Engineer: The target is a sulfurtransferase TusA family protein from Betaproteobacteria.

Target sequence: MIEANLVVDASNKTCPLPVLYAKKALQTLSVNDTLLIICTDLKAEDDLKNFCKKKGHLYVSGELKDDKLFIILKKC

Starting nanobody, numbered sequentially along the chain: EVKLVESGGGLVQPGGSLRLSCAASGSIYIPRRMGWYRQTPGKQRDLVADITVLGRTNYGDSVKGRFTISRDNTKNTVYLQMNSLKPEDTAVYYCYGSLTRRTTYWGQGTQVTVSS

A model of the two together, with the target as the first chain:
Amino acid sequence: MIEANLVVDASNKTCPLPVLYAKKALQTLSVNDTLLIICTDLKAEDDLKNFCKKKGHLYVSGELKDDKLFIILKKC
Amino acid sequence: EVKLVESGGGLVQPGGSLRLSCAASGSIYIPRRMGWYRQTPGKQRDLVADITVLGRTNYGDSVKGRFTISRDNTKNTVYLQMNSLKPEDTAVYYCYGSLTRRTTYWGQGTQVTVSS
């Protein structure tokens, strides 16, 4: 069970806000720290995968639970 | 800046029950861990209970079996159900939220008094 170092609520936010929130949050973290971002826009999963690939971060997992997408990223 | 708003304290007879709530707002960040500490005059704050975003709970020894902590992530709110209250539960209860390993926010405190 992953306990993230920081949790961001991006519920009811659509493109580009989930990526912008993730970018802002990751700037405050140290290398190897994890971010849990909670989304309701299902397109956010692909957007965050692309963001991580472009910026060199790791997309760890995404889980749909109670109509929310719980995504874990790792700062690299 | 995370803002924590507490409610639900008061005066209750021994054996009674109270339910505290604490809502977090004012930030895109959700505390990783939320809960309560309590403090009596002249003593350090003691852990009562806390709960993580994923639902993992931790209780102080003196409240296990009597208090139940729960969390509603849709409302970013944590609840403490306090049953079988005793006079030694009398204290100021402070909501807290741990945003990061180094950043913790505290509520204003709410008085709980258990007395005849």
């Amino acid at each position: 069970m992953i306990e993230a170092n920081l949790v961001v609520d991006a519920s009811n936010k659509t493109c580009p806000l989930p990526v912008l929130y993730a970018k802002k949050a990751l700037q405050t973290l140290s290398v190897n720290d994890t971010l849990l971002i909670i989304c309701t826009d299902l397109k956010a999963e692909d957007d965050l995968k692309n963001f991580c690939k472009k910026k060199g971060h790791l997309y760890v997992s995404g889980e749909l639970k109670d109509d929310k997408l719980f995504i874990i990223l790792k700062k690299c | 800046e995370v803002k924590l708003v507490e409610s639900g304290g008061g005066l209750v007879q021994p054996g009674g029950s109270l339910r505290l709530s604490c809502a977090a707002s004012g930030s895109i960040y959700i505390p990783r861990r939320m809960g309560w500490y309590r403090q009596t005059p002249g003593k350090q704050r003691d852990l009562v209970a806390d709960i993580t975003v994923l639902g993992r709970t931790n209780y102080g020894d003196s409240v296990k079996g009597r208090f139940t902590i729960s969390r509603d992530n849709t409302k970013n709110t944590v609840y403490l159900q306090m049953n079988s209250l005793k006079p030694e539960d009398t204290a100021v209860y402070y909501c807290y939220g741990s945003l990061t390993r180094r950043t913790t926010y505290w509520g204003q405190g709410t008085q709980v008094t258990v007395s005849s």

Analyst: All structures and binding effects here are model predictions, so experiments might show something different.

Engineer: What does R32N do in the binder's CDR1?

Analyst: Arg32 hydrogen-bonds to the backbone of target Ala4 and rests against Asn5. Predicted affinity is essentially unchanged, so the starting design remains the incumbent. Asn32 keeps the hydrogen bond and leans on target Val7 instead, suggesting that a long, charged side chain is dispensable here.

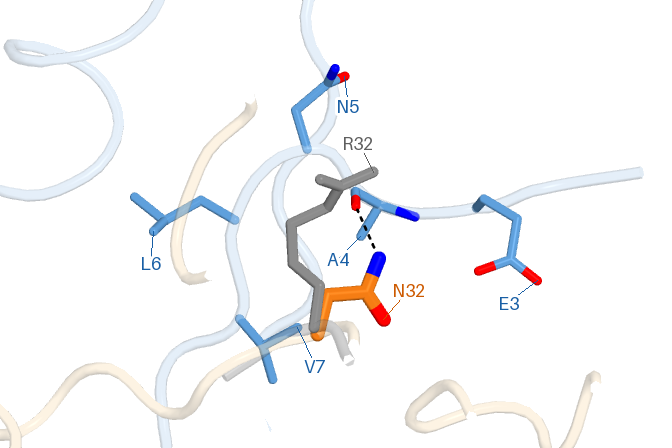
R32N, with the old side chain gray, the new one orange and target Glu3 through Val7 blue. Here and below, any dashes link polar atoms that lie close in one sampled model; only those that persist from model to model count as bonds in the text.

Engineer: What about R32S+T52A?

Analyst: This replaces the same arginine along with CDR2's Thr52, which lies against target Glu3. The variant comes out level in the prediction. Ser32 only grazes target Ala4 and Val7, while Ala52 still meets Glu3. A new contact between binder Val53 and target Leu36 may offset the missing hydrogen bond.

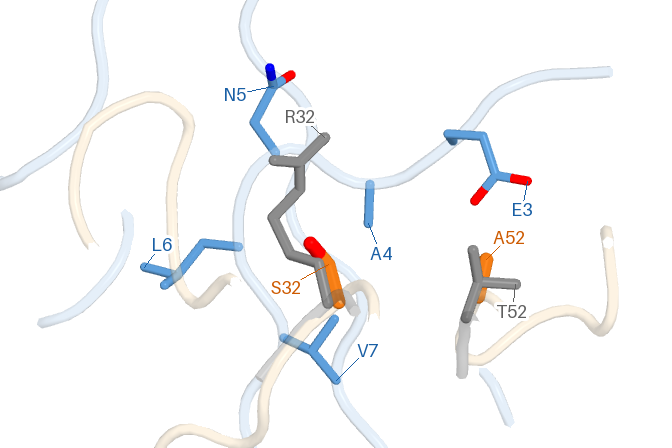
R32S+T52A beside target Glu3, Ala4, Asn5 and Val7.

Engineer: And L99Q, in CDR3?

Analyst: Leu99 just brushes target Asn5 and Leu6. The modelled interaction stays about as strong. Gln99 is equally peripheral, which probably explains why a polar side chain makes little difference.

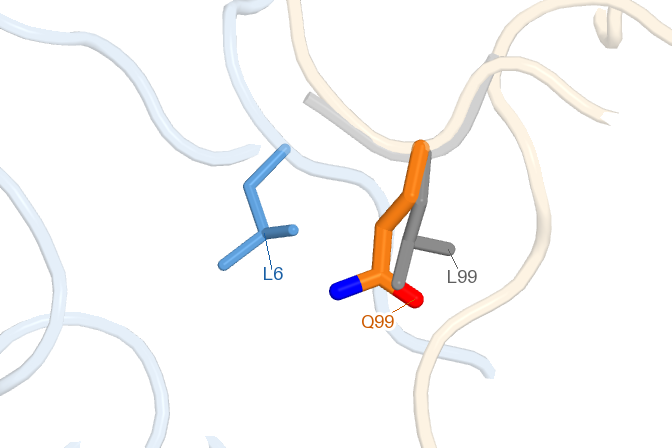
L99Q near target Leu6.

Engineer: How does L99F+T100L fare?

Analyst: Both original residues skim target Asn5 and Leu6. The pair is expected to reduce affinity, and the binder can no longer be placed reliably. Extra hydrophobic bulk might disturb CDR3, but neither change can be singled out.

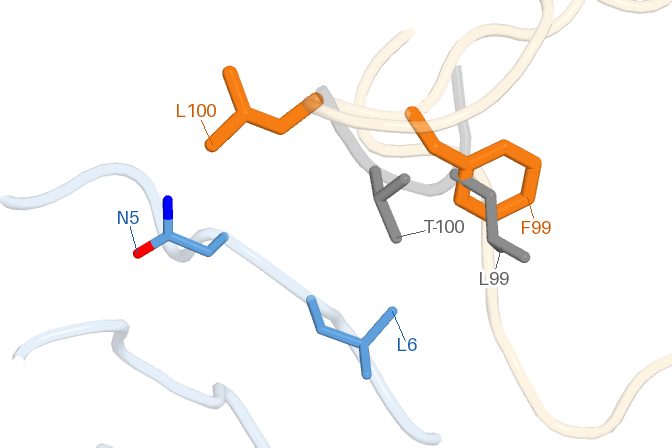
L99F+T100L with target Asn5 and Leu6.

Engineer: What happens with I30E+L54K?

Analyst: Ile30 in CDR1 forms a backbone-to-backbone hydrogen bond with target Val7 and sits against Val7 and Asp9. Leu54 in CDR2 touches target Met1. The predicted loss is large, with no dependable binding geometry. Both changes put charges into formerly hydrophobic positions, and Glu30 could be repelled by target Asp9.

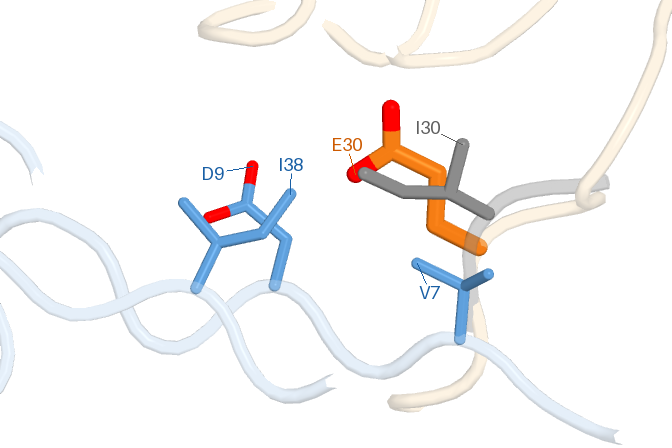
I30E with target Val7, Asp9 and Ile38.

Engineer: What about R32N+R33I?

Analyst: Arg32 contacts target Ala4 and Asn5, while its CDR1 neighbor Arg33 has no lasting partner. This variant comes out ahead in the prediction and becomes the incumbent. Asn32 hydrogen-bonds to the backbone of target Glu3 and Ala4 and touches Ile2, and binder Ile33 covers target Met1 and Ile2. In CDR2, Thr52 gains a hydrogen bond to target Glu3, while Val53 and Leu54 settle against that glutamate, Leu54 leaving target Met1.

Since R32N alone is neutral, Ile33 seems to make the difference, perhaps together with Asn32, by giving the target's hydrophobic N-terminal residues a surface to rest on.

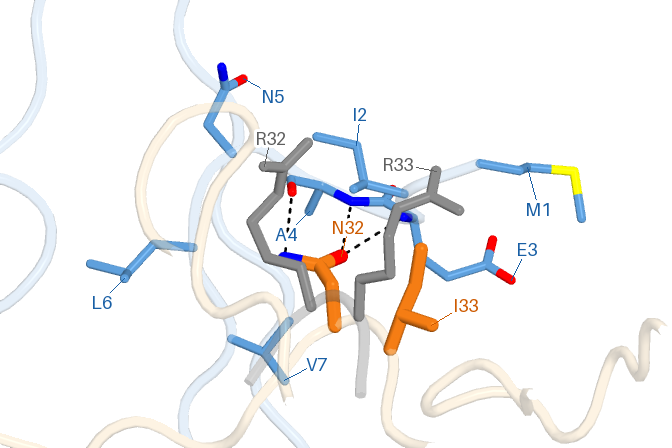
R32N+R33I alongside target Met1 through Val7.

Engineer: On that background, what does I30V do?

Analyst: Ile30 pairs with the backbone of target Val7 and lies across Val7 and Asp9. With valine, the modelled interaction gets weaker. The local contacts survive, and binder Asn76 gains a hydrogen bond to target Asp9. However, binder Asn32 and Thr52 lose their hydrogen bonds to target Glu3, and Ile33 lets go of target Met1. The smaller side chain may shift how the binder sits.

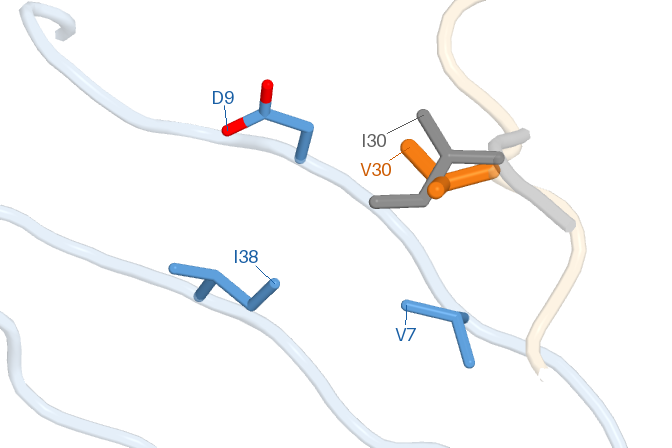
I30V beside target Val7, Asp9 and Ile38.

Engineer: And T52N+T100Y?

Analyst: Thr52 touches and hydrogen-bonds to target Glu3, whereas Thr100 hardly reaches target Asn5 and Leu6. The variant comes out far behind in the prediction. Tyr100 meets target Asn5, but Asn52 has no steady partner. Binder Asn32 also loses target Ile2 and the Glu3 backbone, and binder Ile33 loses target Met1. A loosened hold on the N-terminus is the likely cost, though either change could cause it.

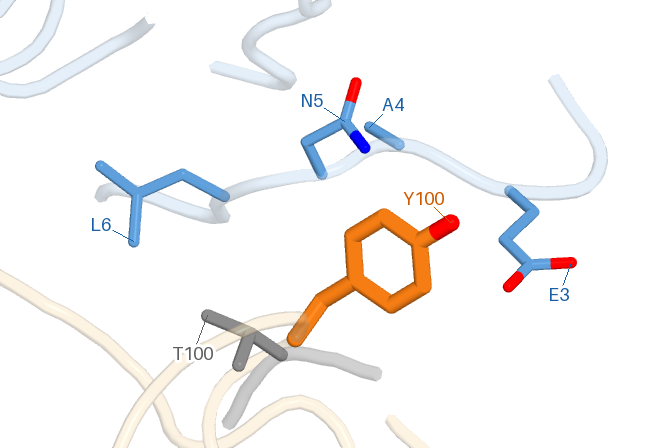
T100Y with target Glu3 through Leu6.

Engineer: How about N32R+L54I?

Analyst: Asn32 holds target Ile2 and the backbone of Glu3 and Ala4. Leu54 lies against target Glu3 and Phe70, and its backbone hydrogen-bonds to target Lys65. The result is a predicted loss. Arg32 returns to target Ala4 and Asn5, and Ile54 moves to target Met1. Binder Ile33, Val53 and Thr74 lose contacts with target Met1, Glu3 and Lys68, respectively. The interface appears to slip toward its starting arrangement.

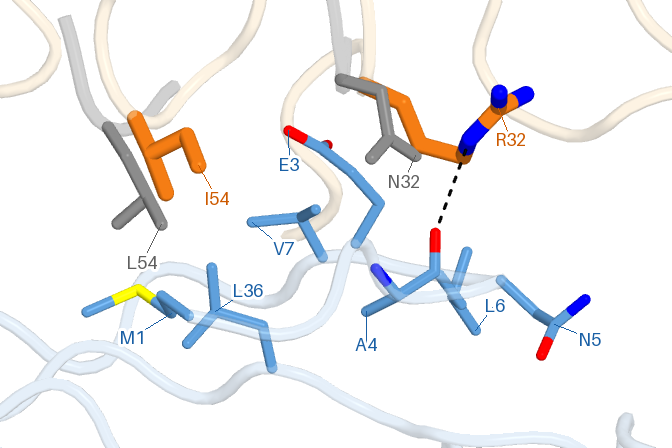
N32R+L54I with target Met1, Glu3, Ala4, Asn5 and Leu36.

Engineer: What comes of L54F+R56K?

Analyst: Leu54 contacts target Glu3, Lys65 and Phe70, and Arg56, also in CDR2, lies along target Glu3 in a salt bridge. Together the changes are expected to reduce affinity sharply, and the binder's placement becomes uncertain. Phenylalanine may crowd the site, or lysine may keep the charge without matching arginine's hydrogen-bonding geometry.

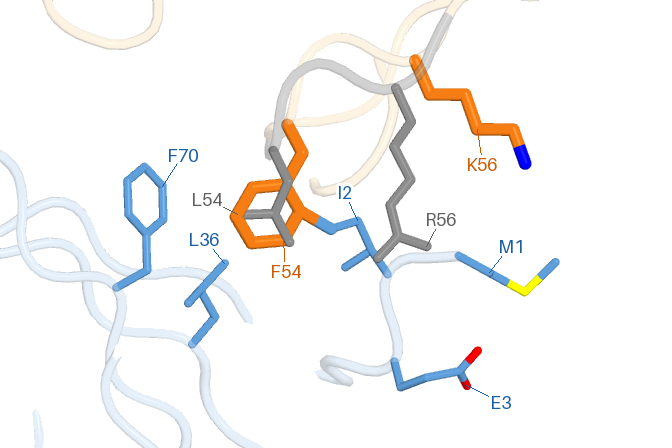
L54F+R56K with target Met1, Ile2, Glu3, Leu36 and Phe70.

Engineer: And R56Y by itself?

Analyst: Arg56 is the salt-bridge partner of target Glu3. The modelled interaction gets much weaker, leaving no trustworthy structure to inspect. Plausibly the bulky tyrosine ring fits poorly and cannot present its hydroxyl to that glutamate.

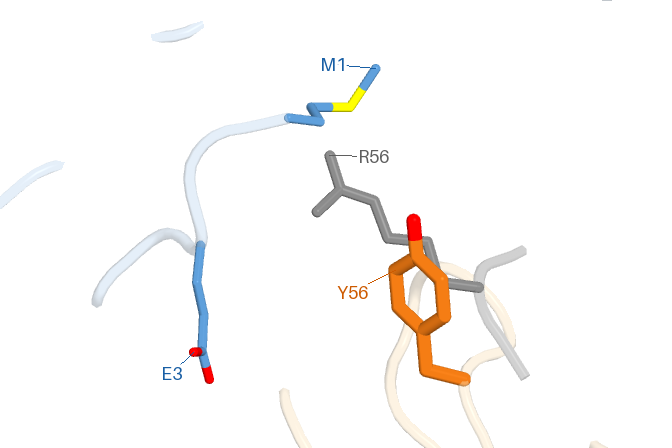
R56Y near target Met1 and Glu3.

Engineer: What does Y29I+R56Y give?

Analyst: Besides that arginine, this replaces CDR1's Tyr29, which nestles among target Leu6 and Val8 on a strand and Ala25 on a helix. The predicted loss is again large, with no reliable binding mode. Isoleucine may fill that space poorly, but R56Y already causes a large loss alone, so this says little about position 29.

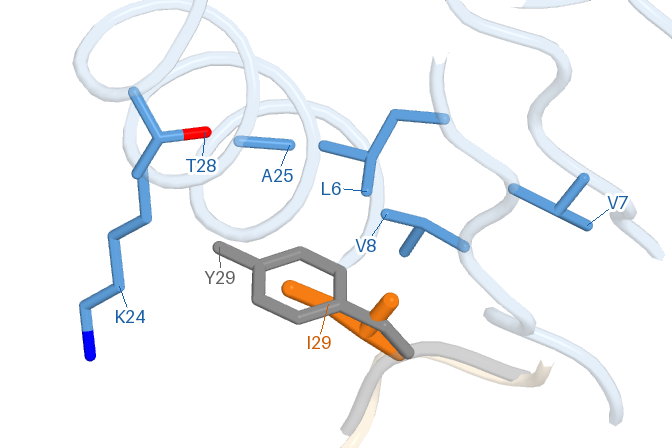
Y29I with target Leu6, Val8, Ala25 and Thr28.

Engineer: What about N32R alone?

Analyst: Asn32 touches target Ile2 and bonds to the Glu3 and Ala4 backbone. The reversion comes out behind in the prediction. Arg32 keeps the Ala4 bond and rests on target Asn5. Binder Leu54 replaces Ile33 against target Met1, while Thr52 loses its hydrogen bond and Val53 its contact with target Glu3. Asparagine thus matters once Ile33 is present, probably because its compact amide lets the target's N-terminus draw close.

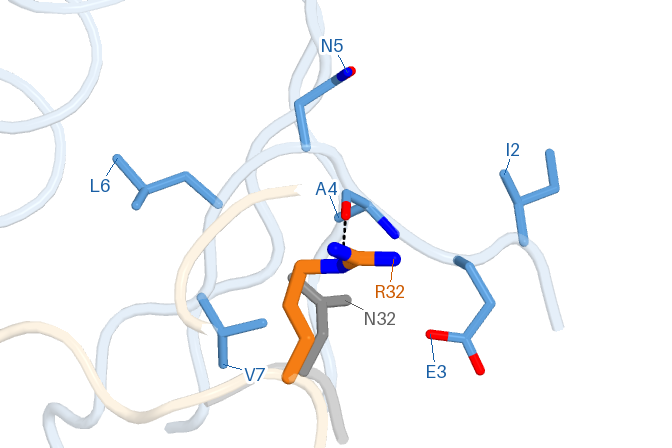
N32R beside target Ile2 through Val7.

Engineer: How does I30A+N32D do?

Analyst: Ile30 lies along target Val7 and Asp9, and Asn32 engages target Ile2 through Ala4. Computed affinity falls steeply, and no convincing complex emerges. Alanine removes even more packing surface than valine, while aspartate lacks asparagine's side-chain hydrogen-bond donor and brings negative charge near target Glu3. Either could be responsible.

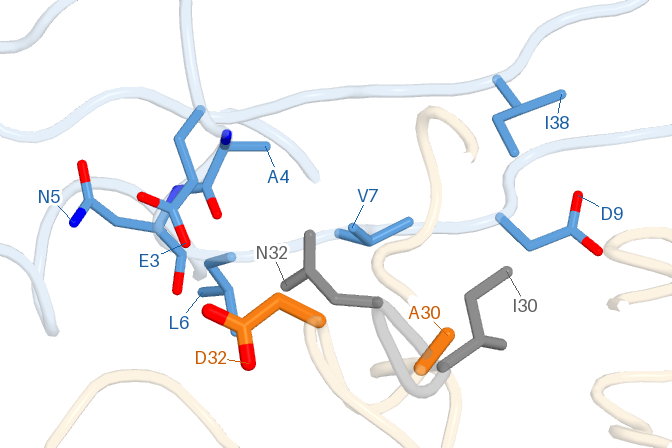
I30A+N32D with target Glu3, Ala4, Val7 and Asp9.

Engineer: And I28F, in CDR1?

Analyst: In the incumbent, Ile28 makes only glancing contact with target Val7, Val8, Asp9 and Lys24. The change brings a large predicted gain and is carried forward. Phe28 presses against target Val8 on the strand and Tyr21 and Lys24 on the helix. Its larger ring probably spans a gap that isoleucine leaves open, meeting the aromatic tyrosine and the hydrocarbon part of the lysine.

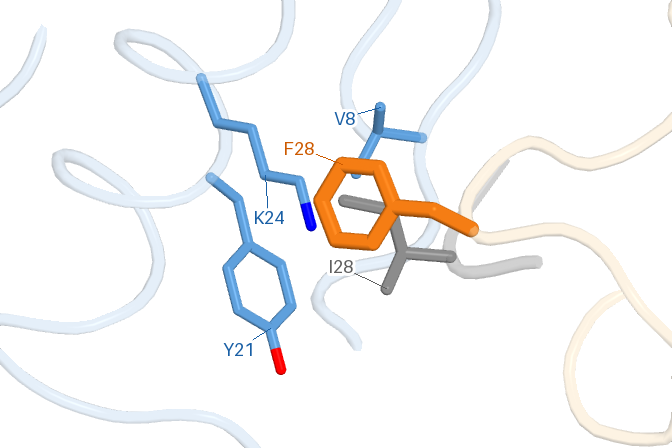
I28F with target Val8, Tyr21 and Lys24.

Engineer: What happens with L99Y+R102D?

Analyst: In CDR3, Leu99 scarcely reaches target Asn5, and Arg102 has no persistent target contact. The pair is expected to enhance affinity and joins the incumbent. Yet Tyr99 remains marginal, Asp102 finds no steady partner, and binder Arg56 loses a contact with target Met1. The contacts do not explain the gain, and neither change can take the credit alone.

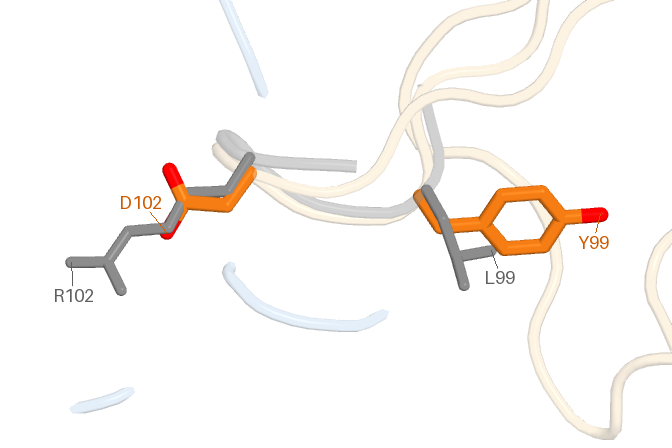
L99Y+R102D on the binder, with no target residue close enough to be drawn.

Engineer: What does R56H do?

Analyst: Arg56 still forms its salt bridge with target Glu3. Predicted affinity holds about steady, so the incumbent keeps arginine. His56 hydrogen-bonds to the same glutamate, suggesting that a well-placed donor can stand in for the salt bridge in this background.

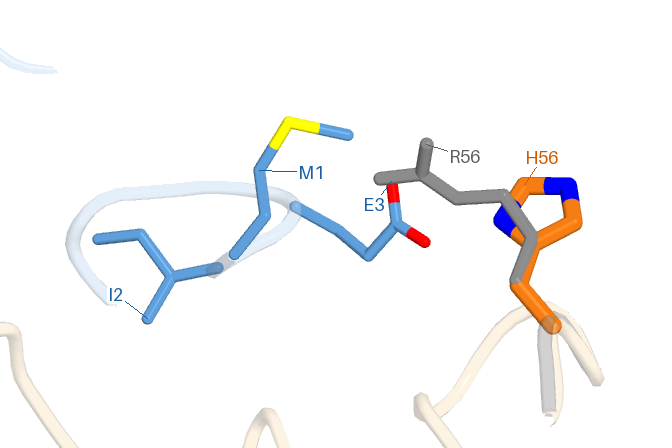
R56H near target Met1, Ile2 and Glu3.

Engineer: Which design is best overall?

Analyst: The one carrying I28F+R32N+R33I+L99Y+R102D. It comes out far ahead of the start in the prediction, with a confidently modelled interface.

Its sequence: EVKLVESGGGLVQPGGSLRLSCAASGSFYIPNIMGWYRQTPGKQRDLVADITVLGRTNYGDSVKGRFTISRDNTKNTVYLQMNSLKPEDTAVYYCYGSYTRDTTYWGQGTQVTVSS

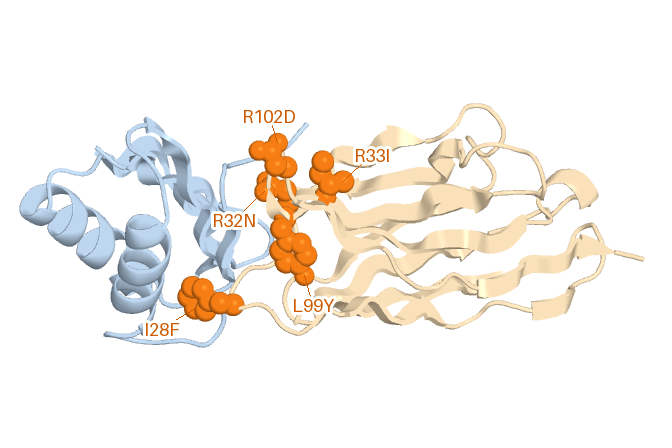
The final complex, with the target pale blue, the binder pale orange and side chains that differ from the start as orange spheres.

Engineer: So what does this target want from a binder?

Analyst: The predictions favor a CDR1 that pairs with the target's strand and covers the neighboring hydrophobic surface. That means phenylalanine at binder position 28, reaching target Val8, Tyr21 and Lys24, and isoleucine at 30, against target Val7. Binder Tyr29 sits between strand and helix and hydrogen-bonds to target Thr28, though no variant isolates its contribution.

They also favor a close hold on the target's N-terminus: a compact amide at binder position 32 for the backbone, with hydrophobic Ile33 against target Met1 and Ile2. CDR2 surrounds target Glu3, offering Thr52's hydroxyl and arginine or histidine at 56. Binder Val53 and Leu54 add hydrophobic contact with target Val7, Leu36 and Phe70, and framework Asn73 and Thr74 meet target Ile38 and Lys68. CDR3 has little contact but still matters, with L99Y+R102D favored and L99F+T100L disfavored.

The clearest changes to avoid, according to the predictions, are shortening Ile30, restoring Arg32 beside Ile33, and putting tyrosine at 56. Acidic residues at 30 or 32, asparagine at 52 and replacements for Leu54 also look unfavorable, although that evidence comes only from paired changes.